Researcher: A lone histidine sits among acidic and hydrophobic residues on the helices of this target, a DUF1127 domain-containing protein from Roseobacteraceae.

The target sequence is: MAQALNATTQTLGFADRFAEFRKNLADRWARYRVYQETLAELSHLDDRDLLDLGMSRSQIRQVALEAAYGN

The starting antibody Fv, numbered sequentially along each chain, is: VH: QVHLVQSGAEVKEPGSSVTVSCKASGGKFSVVPYSWVRQAPGQGLEWMGGILPLLGKATSAQRFQGRVTFTADESTTTVYMDLSSLRSDDTAVYYCARTHQTRDSSGGYRPSSGFGSWGQGTLVTVSS VL: EIVMTQSPATLSLSSGERATLSCRASRSVDDRLAWYQQKPGQAPRLLIYDASNRATGFSARFAGSGSGTEFTLTISSLQSEDSAIYYCQQKESLLRFTFGQGTKVEIK

The two are predicted to dock like this:
């Protein structure tokens, strides 16, 4: 009785939740790609260029994490 | 192909300020340096300074220190130059330029020595 | 600051001749040098980067050479469309550059 109505409601709610899940996963993937791209770009700078930015090579990972994830 | 589109020409009074914008499209923005280069009528190219949008890290040529500010907006992929205390010898075309990226031996990309993409230029005229 | 000095100021040659433009840096810049071509009313175009690499869209007639403090741009057979002002520019570091004053190339 109540379960037949719940099946229809769950189908609509499931589709919305699944779309939200996929969006959240895509957003996390996009941030990870920003991290990897930033890490790669800074790692290809020579020491002269890094010094111009006021950083050492040991700081590259931290800077890439901040660029991708905001802290 | 990276495209740089600048804001329109401006006519300014002495002592005022100007902001020139440069919108980038078609490439990486935050990890690539942008420079500003000006050219007075009949004169050569003069590097004014630049910015790496990633950290908002900017450098000015000594001649412009205290008068010029460079900023970047990652959400609009736009870099800005603000020049204050304008005088008649600031009349020039102002270009934005993006550092050329080249492949290194590891197959990645690094900045080369030059500017591979240039905006169309913005004429700023300071009336005398 | 690293000063870039170009010579000659003006180079006036006949079509088909070989043009040689010089650029000298006040301190070594290794190979961190670029050349630009600028025609009237246009933005500069990157011609040579890293001292000797030709940018896309330029004929093999253009060649860059040199390192350290002395650099040369050569145009092996000057064409009418090569009439322009040529600038050299050094990269000291990621966010520090200077330009030479330019060499005007014109066809007699």
């Amino acid at each position: 009785m109540a379960q037949a109505l719940n099946a229809t409601t769950q189908t609509l709610g499931f589709a919305d939740r699944f779309a939200e899940f996929r969006k959240n996963l895509a957003d996390r993937w996009a941030r990870y790609r920003v991290y990897q791209e930033t890490l790669a770009e800074l790692s290809h700078l020579d020491d002269r260029d890094l010094l111009d930015l006021g950083m050492s090579r040991s700081q590259i990972r931290q800077v890439a994490l901040e660029a991708a994830y905001g802290n | 192909q990276v495209h740089l589109v600048q804001s329109g020409a401006e006519v300014k009074e002495p002592g005022s300020s100007v902001t020139v914008s440069c919108k980038a499209s078609g490439g990486k923005f935050s990890v690539v340096p942008y420079s500003w280069v000006r050219q007075a009528p009949g004169q050569g190219l003069e590097w004014m300074g630049g910015i790496l949008p990633l950290l908002g890290k900017a450098t000015s040529a000594q001649r412009f220190q205290g008068r010029v500010t460079f900023t970047a907006d990652e959400s609009t992929t736009t870099v800005y130059m603000d020049l204050s205390s304008l005088r008649s010898d600031d009349t020039a075309v102002y270009y934005c330029a993006r550092t050329h990226q080249t492949r290194d031996s590891s197959g990645g990309y690094r900045p080369s020595s030059g500017f591979g993409s240039w905006g169309q230029g913005t004429l700023v005229t300071v009336s005398s | 600051e690293i000063v870039m000095t170009q010579s000659p100021a003006t180079l006036s040659l006949s079509s088909g001749e070989r043009a040689t433009l010089s650029c000298r840096a006040s301190r070594s810049v290794d190979d961190r040098l670029a050349w630009y071509q600028q025609k009237p009313g246009q933005a500069p175009r990157l011609l040579i980067y890293d001292a000797s690499n030709r940018a896309t869209g330029f004929s093999a007639r253009f060649a860059g050479s040199g390192s350290g403090t002395e650099f040369t741009l050569t145009i092996s057979s000057l064409q009418s469309e090569d009439s322009a002002i040529y600038y050299c520019q050094q990269k000291e570091s990621l966010l520090r550059f200077t330009f030479g004053q330019g060499t005007k190339v014109e066809i007699k």

Modeller: The structures and effects on binding here are all computational judgements of a predicted interface, not measurements. Each step is compared with the reference, the best design so far.

Researcher: What happens with light-chain Arg32 to Gly and Glu92 to Leu? Arg32 lies against target Arg48 despite their like charges, and Glu92 grazes the same residue.

Modeller: The result is a poorer predicted binder. Leu92 makes a backbone hydrogen bond to Arg48, but Gly32 has no stable contact. The lost packing may outweigh any relief from repulsion.

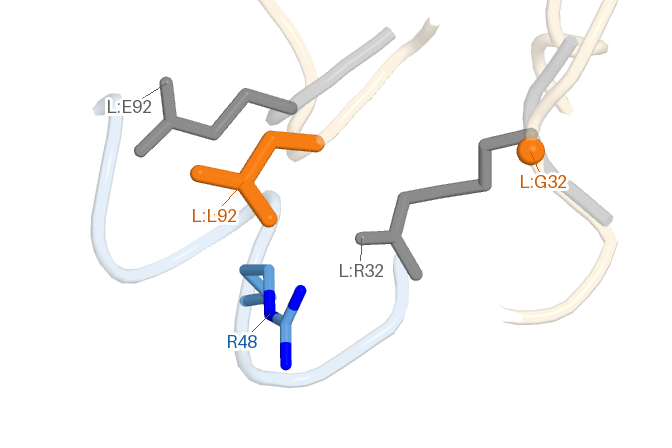
Light-chain Arg32 to Gly and Glu92 to Leu near target Arg48, with old side chains gray, new ones orange and target residues blue. The close-ups each come from a single predicted structure, whose polar contacts are dashed; some don't hold up in repeat predictions, and the text doesn't count them.

Researcher: And heavy-chain Pro33 to Ala with light-chain Ser93 to Ala? Pro33 has no stable contact, while Ser93 touches target Arg48 and Asp52, hydrogen bonding to the latter.

Modeller: This is a better predicted binder and becomes the reference. Ala33 makes no lasting contact either. Ala93 rests against Asp52, which gains a salt bridge with light-chain Arg96. Removing the hydroxyl may free the carboxylate for that pairing, though neither substitution is tested alone.

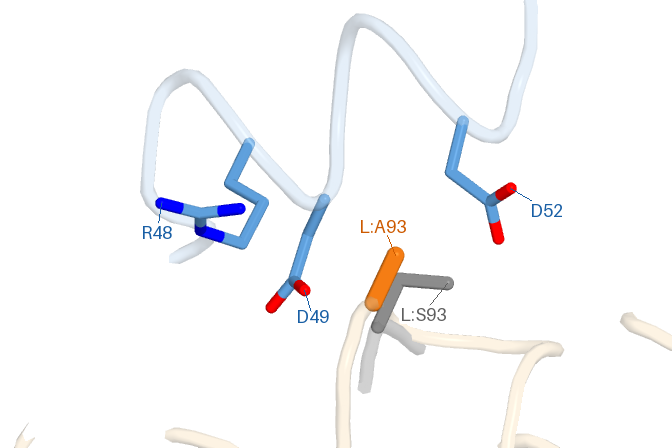
Light-chain Ser93 to Ala beside target Arg48, Asp49 and Asp52.

Researcher: Heavy-chain Val31 leans on target Glu41. What does Val31 to Thr do?

Modeller: It gives a comparable predicted binder, so the reference stays. Threonine keeps the contact, probably through its similar shape, although heavy-chain Lys28 loses its salt bridge to target Glu37.

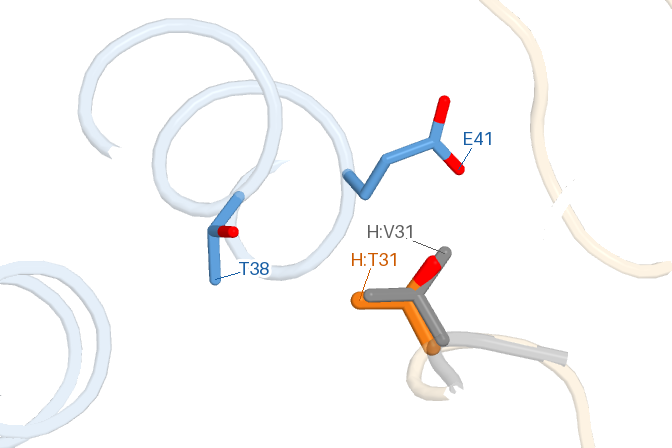
Heavy-chain Val31 to Thr with target Thr38 and Glu41.

Researcher: What about light-chain Glu92 to Pro and Leu95 to Ile? Glu92 skims target Arg48, and the Leu95 backbone hydrogen bonds to target Asp52.

Modeller: That design is a far poorer predicted binder, with no reliable placement on the target. Proline and a beta-branched residue both restrict the backbone and might distort CDR-L3, but there are no contacts to confirm it.

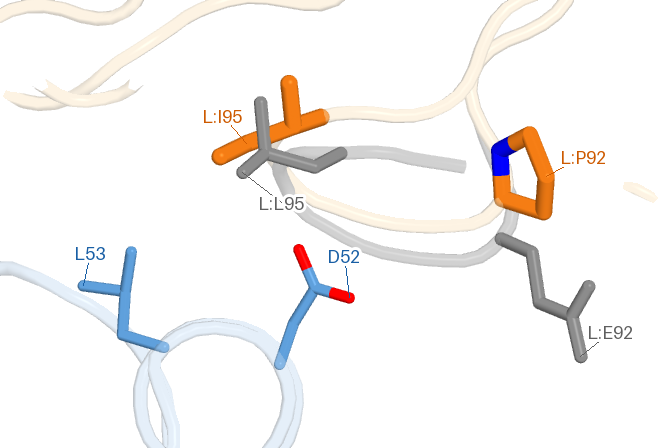
Light-chain Glu92 to Pro and Leu95 to Ile with target Asp52 and Leu53.

Researcher: In CDR-H2, heavy-chain Leu54 touches target Thr38 and Leu42. How does Leu54 to Arg fare?

Modeller: It yields a better predicted binder, which is carried forward. Arg54 lies along target Val34, Thr38 and Ala67, hydrogen bonds to Thr38 and the Val34 backbone, and forms a salt bridge with Glu37, which heavy-chain Lys28 gives up. Its long stem probably preserves hydrophobic contact while its tip reaches polar partners.

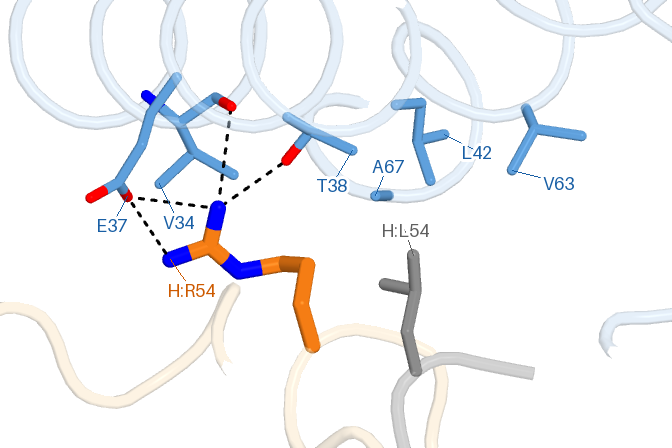
Heavy-chain Leu54 to Arg among target Val34, Glu37, Thr38, Leu42, Val63 and Ala67.

Researcher: Take heavy-chain Val31 to Ile with light-chain Glu92 to Tyr. Val31 now touches target Glu37 and Glu41, while Glu92 brushes target Arg48.

Modeller: Together they make a much poorer predicted binder. Ile31 keeps only Glu41. Tyr92 gains packing and a backbone hydrogen bond with Arg48, but light-chain Leu94 loses its backbone bond to target Asp52. Added bulk may shift the loops, though the contacts hardly explain so large a drop.

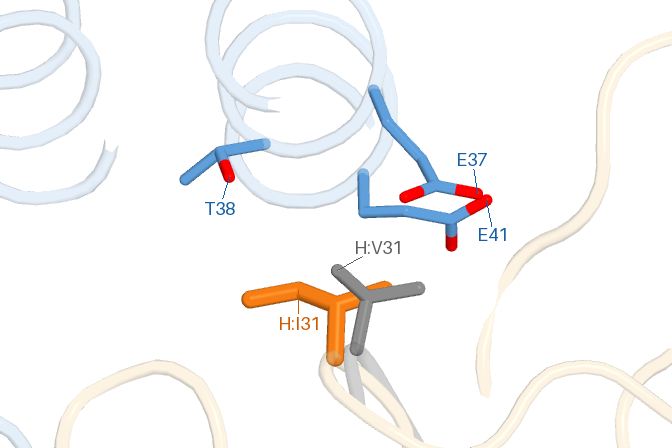
Heavy-chain Val31 to Ile near target Glu37, Thr38 and Glu41.

Researcher: What of heavy-chain Arg54 to Lys and light-chain Ala93 to Leu? Arg54 has its network around target Glu37 and Thr38, and Ala93 touches target Asp52.

Modeller: This too is a far poorer predicted binder. Leu93 still meets Asp52, but Lys54 trades the whole network for a salt bridge to target Glu41, which heavy-chain Lys28 loses. Charge alone probably cannot replace arginine's branched tip, though Leu93 may contribute.

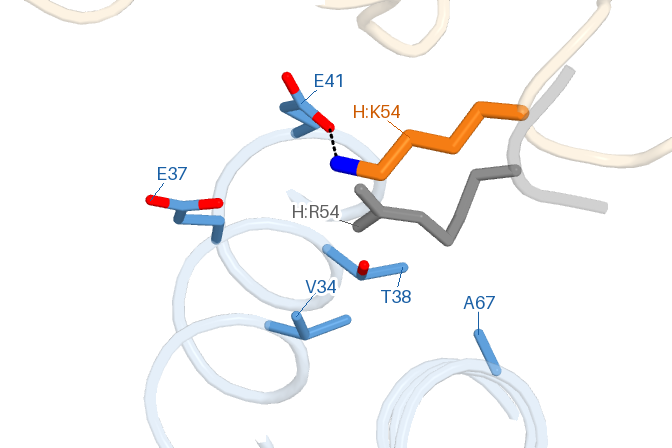
Heavy-chain Arg54 to Lys with target Val34, Glu37, Thr38, Glu41 and Ala67.

Researcher: Heavy-chain Leu52 sits against target Leu53, and the light-chain Leu95 backbone bonds to target Asp52. What follows from Leu52 to Ile and Leu95 to Asn?

Modeller: A poorer predicted binder emerges. Ile52 only grazes Leu53, and Asn95 loses the hydrogen bond, skimming both target residues. Either loosened contact could be responsible.

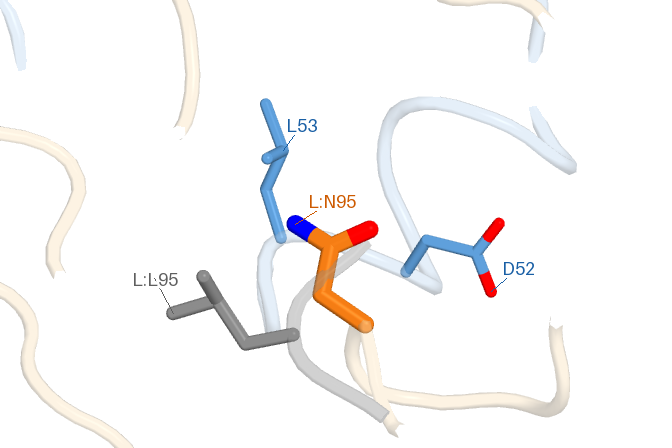
Light-chain Leu95 to Asn near target Asp52 and Leu53, with the old binder laid onto the new pose.

Researcher: In CDR-H3, consider heavy-chain Asp104 to Asn and Tyr109 to Leu. Asp104 hydrogen bonds to target His44, and Tyr109 brushes target Glu41 and His44.

Modeller: The pair is a much poorer predicted binder. Both new residues make only glancing contact with His44, and heavy-chain Arg54 loses its bond to the target Val34 backbone. Losing the histidine bond may matter, but its share is not isolated.

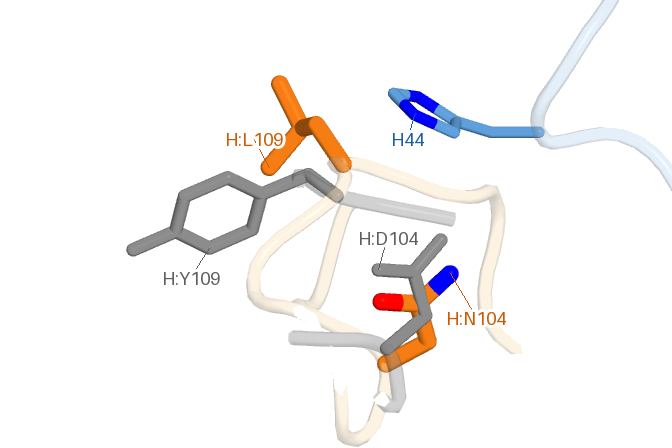
Heavy-chain Asp104 to Asn and Tyr109 to Leu beside target His44.

Researcher: And heavy-chain Pro111 to Arg with light-chain Arg32 to Thr? Pro111 rests on target Leu45, and Arg32 on target Arg48.

Modeller: They produce a far poorer predicted binder. Neither replacement holds a contact, and heavy-chain Asp104 lets go of target His44. Proline may both shape CDR-H3 and offer leucine a nonpolar surface.

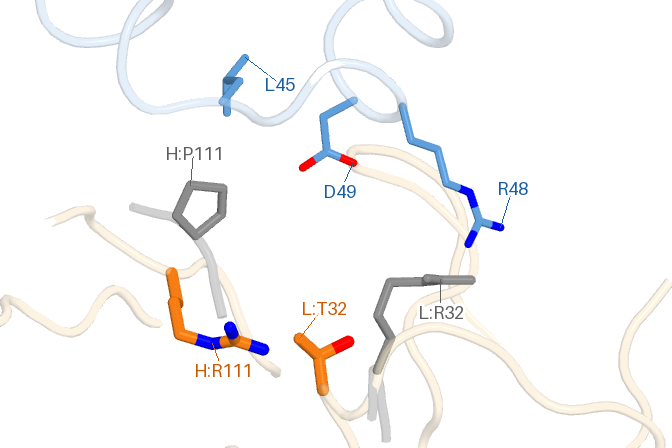
Heavy-chain Pro111 to Arg and light-chain Arg32 to Thr with target Leu45, Arg48 and Asp49.

Researcher: Suppose heavy-chain Arg54 to Leu accompanies Tyr109 to Leu. Arg54 reaches target Val34, Glu37, Thr38 and Ala67, while Tyr109 skims target Glu41 and His44.

Modeller: That is a poorer predicted binder. Leu109 keeps the same faint contacts, and Leu54 returns to target Thr38 and Leu42. The missing polar bonds are the likely cause, since this undoes the earlier arginine substitution.

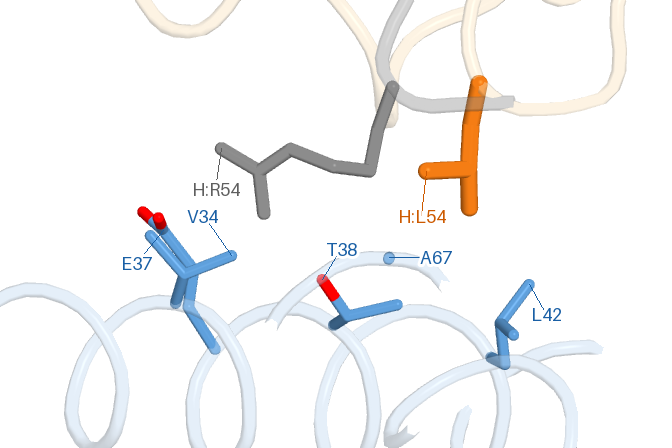
Heavy-chain Arg54 to Leu with target Val34, Glu37, Thr38, Leu42 and Ala67.

Researcher: What about heavy-chain Leu52 to Tyr and light-chain Leu94 to Ile? Both leucines touch target Leu53. Leu94 also meets target Asp49 and makes backbone hydrogen bonds to it and to target Asp52.

Modeller: The combination is a better predicted binder and takes over as the reference. Tyr52 spans target Leu42 and Leu53. Ile94 nestles against Leu45, Asp49, Asp52 and Leu53, keeping the backbone bond to Asp49. Fuller coverage of the target's leucines probably helps, though the credit cannot be divided.

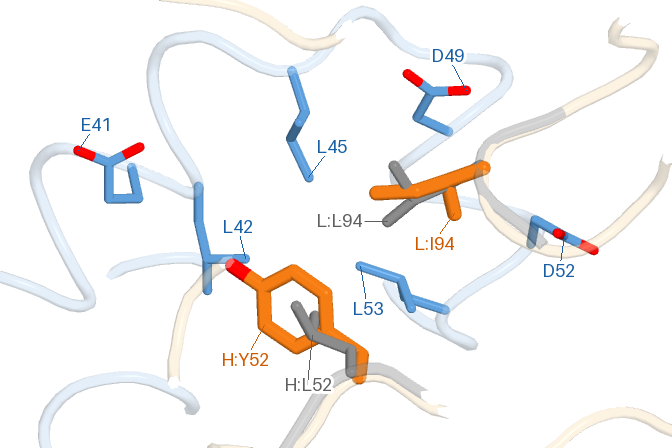
Heavy-chain Leu52 to Tyr and light-chain Leu94 to Ile with target Glu41, Leu42, Leu45, Asp49, Asp52 and Leu53.

Researcher: With those residues covering target Leu42, Leu45 and Leu53, what do heavy-chain Tyr52 to Ser and light-chain Ile94 to Arg do?

Modeller: They leave a far poorer predicted binder in a shifted pose. Ser52 has no stable contact, and Arg94 makes only a bond between its backbone and that of target Asp52. Both probably remove hydrophobic cover from the leucines.

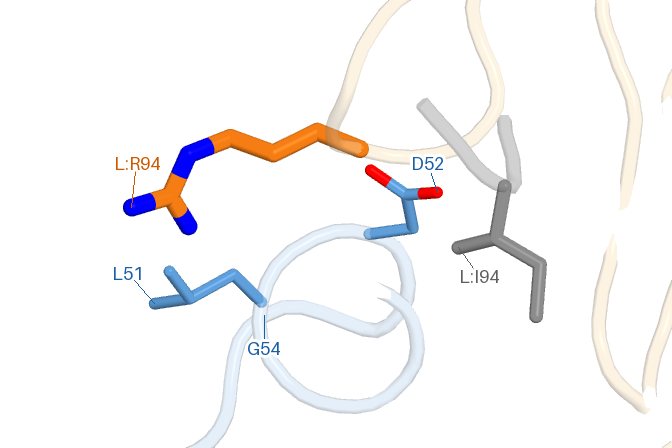
Light-chain Ile94 to Arg near target Leu51, Asp52 and Gly54, with the old binder laid onto the new pose.

Researcher: And heavy-chain Tyr52 to Gly alone, at the contact with target Leu42 and Leu53?

Modeller: Again the design is a much poorer predicted binder. Gly52 loses both contacts, and new hydrogen bonds from heavy-chain Ser30 and Val31 to target Glu41 do not compensate. The position appears to need a substantial side chain.

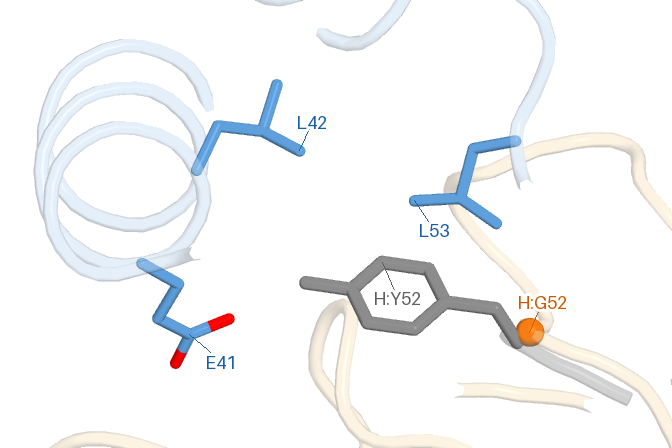
Heavy-chain Tyr52 to Gly with target Glu41, Leu42 and Leu53.

Researcher: How about heavy-chain Arg54 to His, where arginine engages target Val34, Glu37, Thr38 and Ala67?

Modeller: Histidine makes it a far poorer predicted binder. His54 touches and hydrogen bonds to Thr38 only. Shorter and mostly neutral, it probably can neither span the patch nor pair with Glu37.

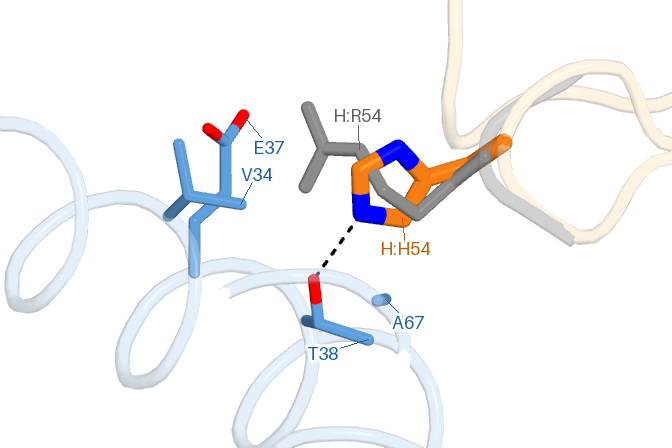
Heavy-chain Arg54 to His with target Val34, Glu37, Thr38 and Ala67.

Researcher: Consider heavy-chain Leu55 to Tyr with light-chain Ala93 to Val. Leu55 touches target Leu53 and Val63, and Ala93 target Arg48 and Asp52.

Modeller: The outcome is a much poorer predicted binder. Val93 keeps the same partners. Tyr55 adds target Thr38 and Leu42, but heavy-chain Arg54 and Tyr52 respectively stop packing against them. The ring may displace its neighbours, though valine's bulk could also hurt.

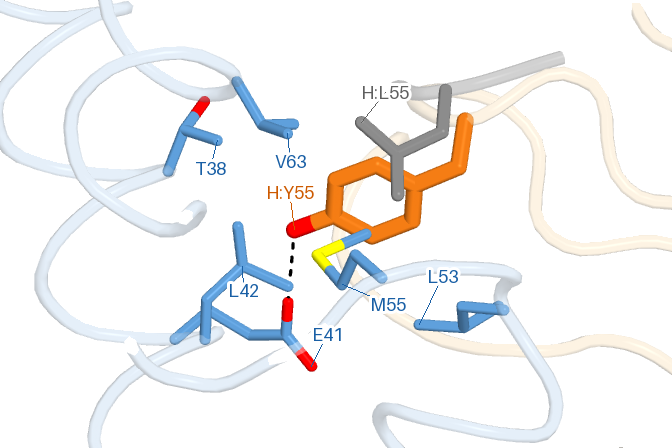
Heavy-chain Leu55 to Tyr among target Thr38, Glu41, Leu42, Leu53, Met55 and Val63.

Researcher: What comes of heavy-chain Tyr52 to His and Asp104 to Gln? Tyr52 covers target Leu42 and Leu53, and Asp104 bonds to target His44.

Modeller: It is about as good a predicted binder, leaving the reference unchanged. His52 keeps Leu53 and hydrogen bonds to target Glu41, which heavy-chain Lys28 releases. Gln104 lies against His44, which gains a backbone hydrogen bond from heavy-chain Tyr109. Gains and losses seem to balance.

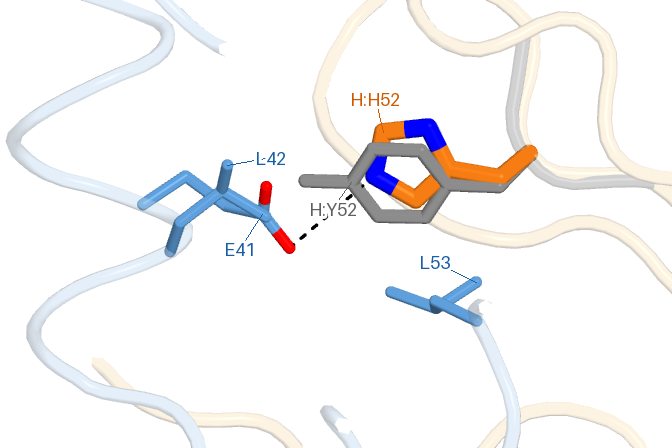
Heavy-chain Tyr52 to His with target Glu41, Leu42 and Leu53.

Researcher: Which design comes out best overall?

Modeller: The one carrying heavy-chain Ala33, Tyr52 and Arg54 with light-chain Ala93 and Ile94. It is a far better predicted binder than the start, with a confidently modelled interface.

Its sequence is: VH: QVHLVQSGAEVKEPGSSVTVSCKASGGKFSVVAYSWVRQAPGQGLEWMGGIYPRLGKATSAQRFQGRVTFTADESTTTVYMDLSSLRSDDTAVYYCARTHQTRDSSGGYRPSSGFGSWGQGTLVTVSS VL: EIVMTQSPATLSLSSGERATLSCRASRSVDDRLAWYQQKPGQAPRLLIYDASNRATGFSARFAGSGSGTEFTLTISSLQSEDSAIYYCQQKEAILRFTFGQGTKVEIK

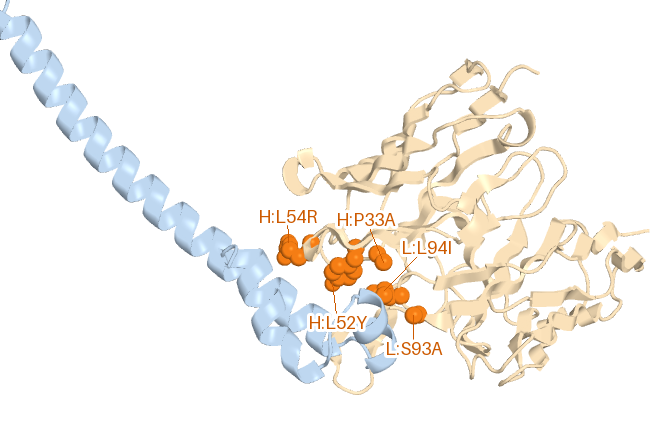
The final complex, with the target pale blue, the binder pale orange and side chains that differ from the start as orange spheres.

Researcher: So what does this target want from a binder?

Modeller: The predictions favor covering its leucines while pairing its acidic residues. On the heavy chain, that means a ring at 52 over target Leu53, arginine at 54 reaching target Glu37 and Thr38, and Leu55 beside them. Lys28 and a compact residue at 31 meet target Glu41, Pro111 covers target Leu45, and CDR-H3 keeps a hydrogen bond to target His44.

On the light chain, they favor a small residue at 93, a hydrophobic one at 94, Arg32 against target Arg48, and Lys91 and Arg96 paired with target Asp49 and Asp52, supported by CDR-L3 backbone bonds.

They disfavor glycine at heavy-chain 52 and histidine in place of Arg54. On the weaker evidence of paired substitutions, they also argue against lysine at heavy-chain 54, extra bulk at heavy-chain 55 or light-chain 93, arginine at heavy-chain 111 or light-chain 94, and replacing light-chain Glu92 or Leu95.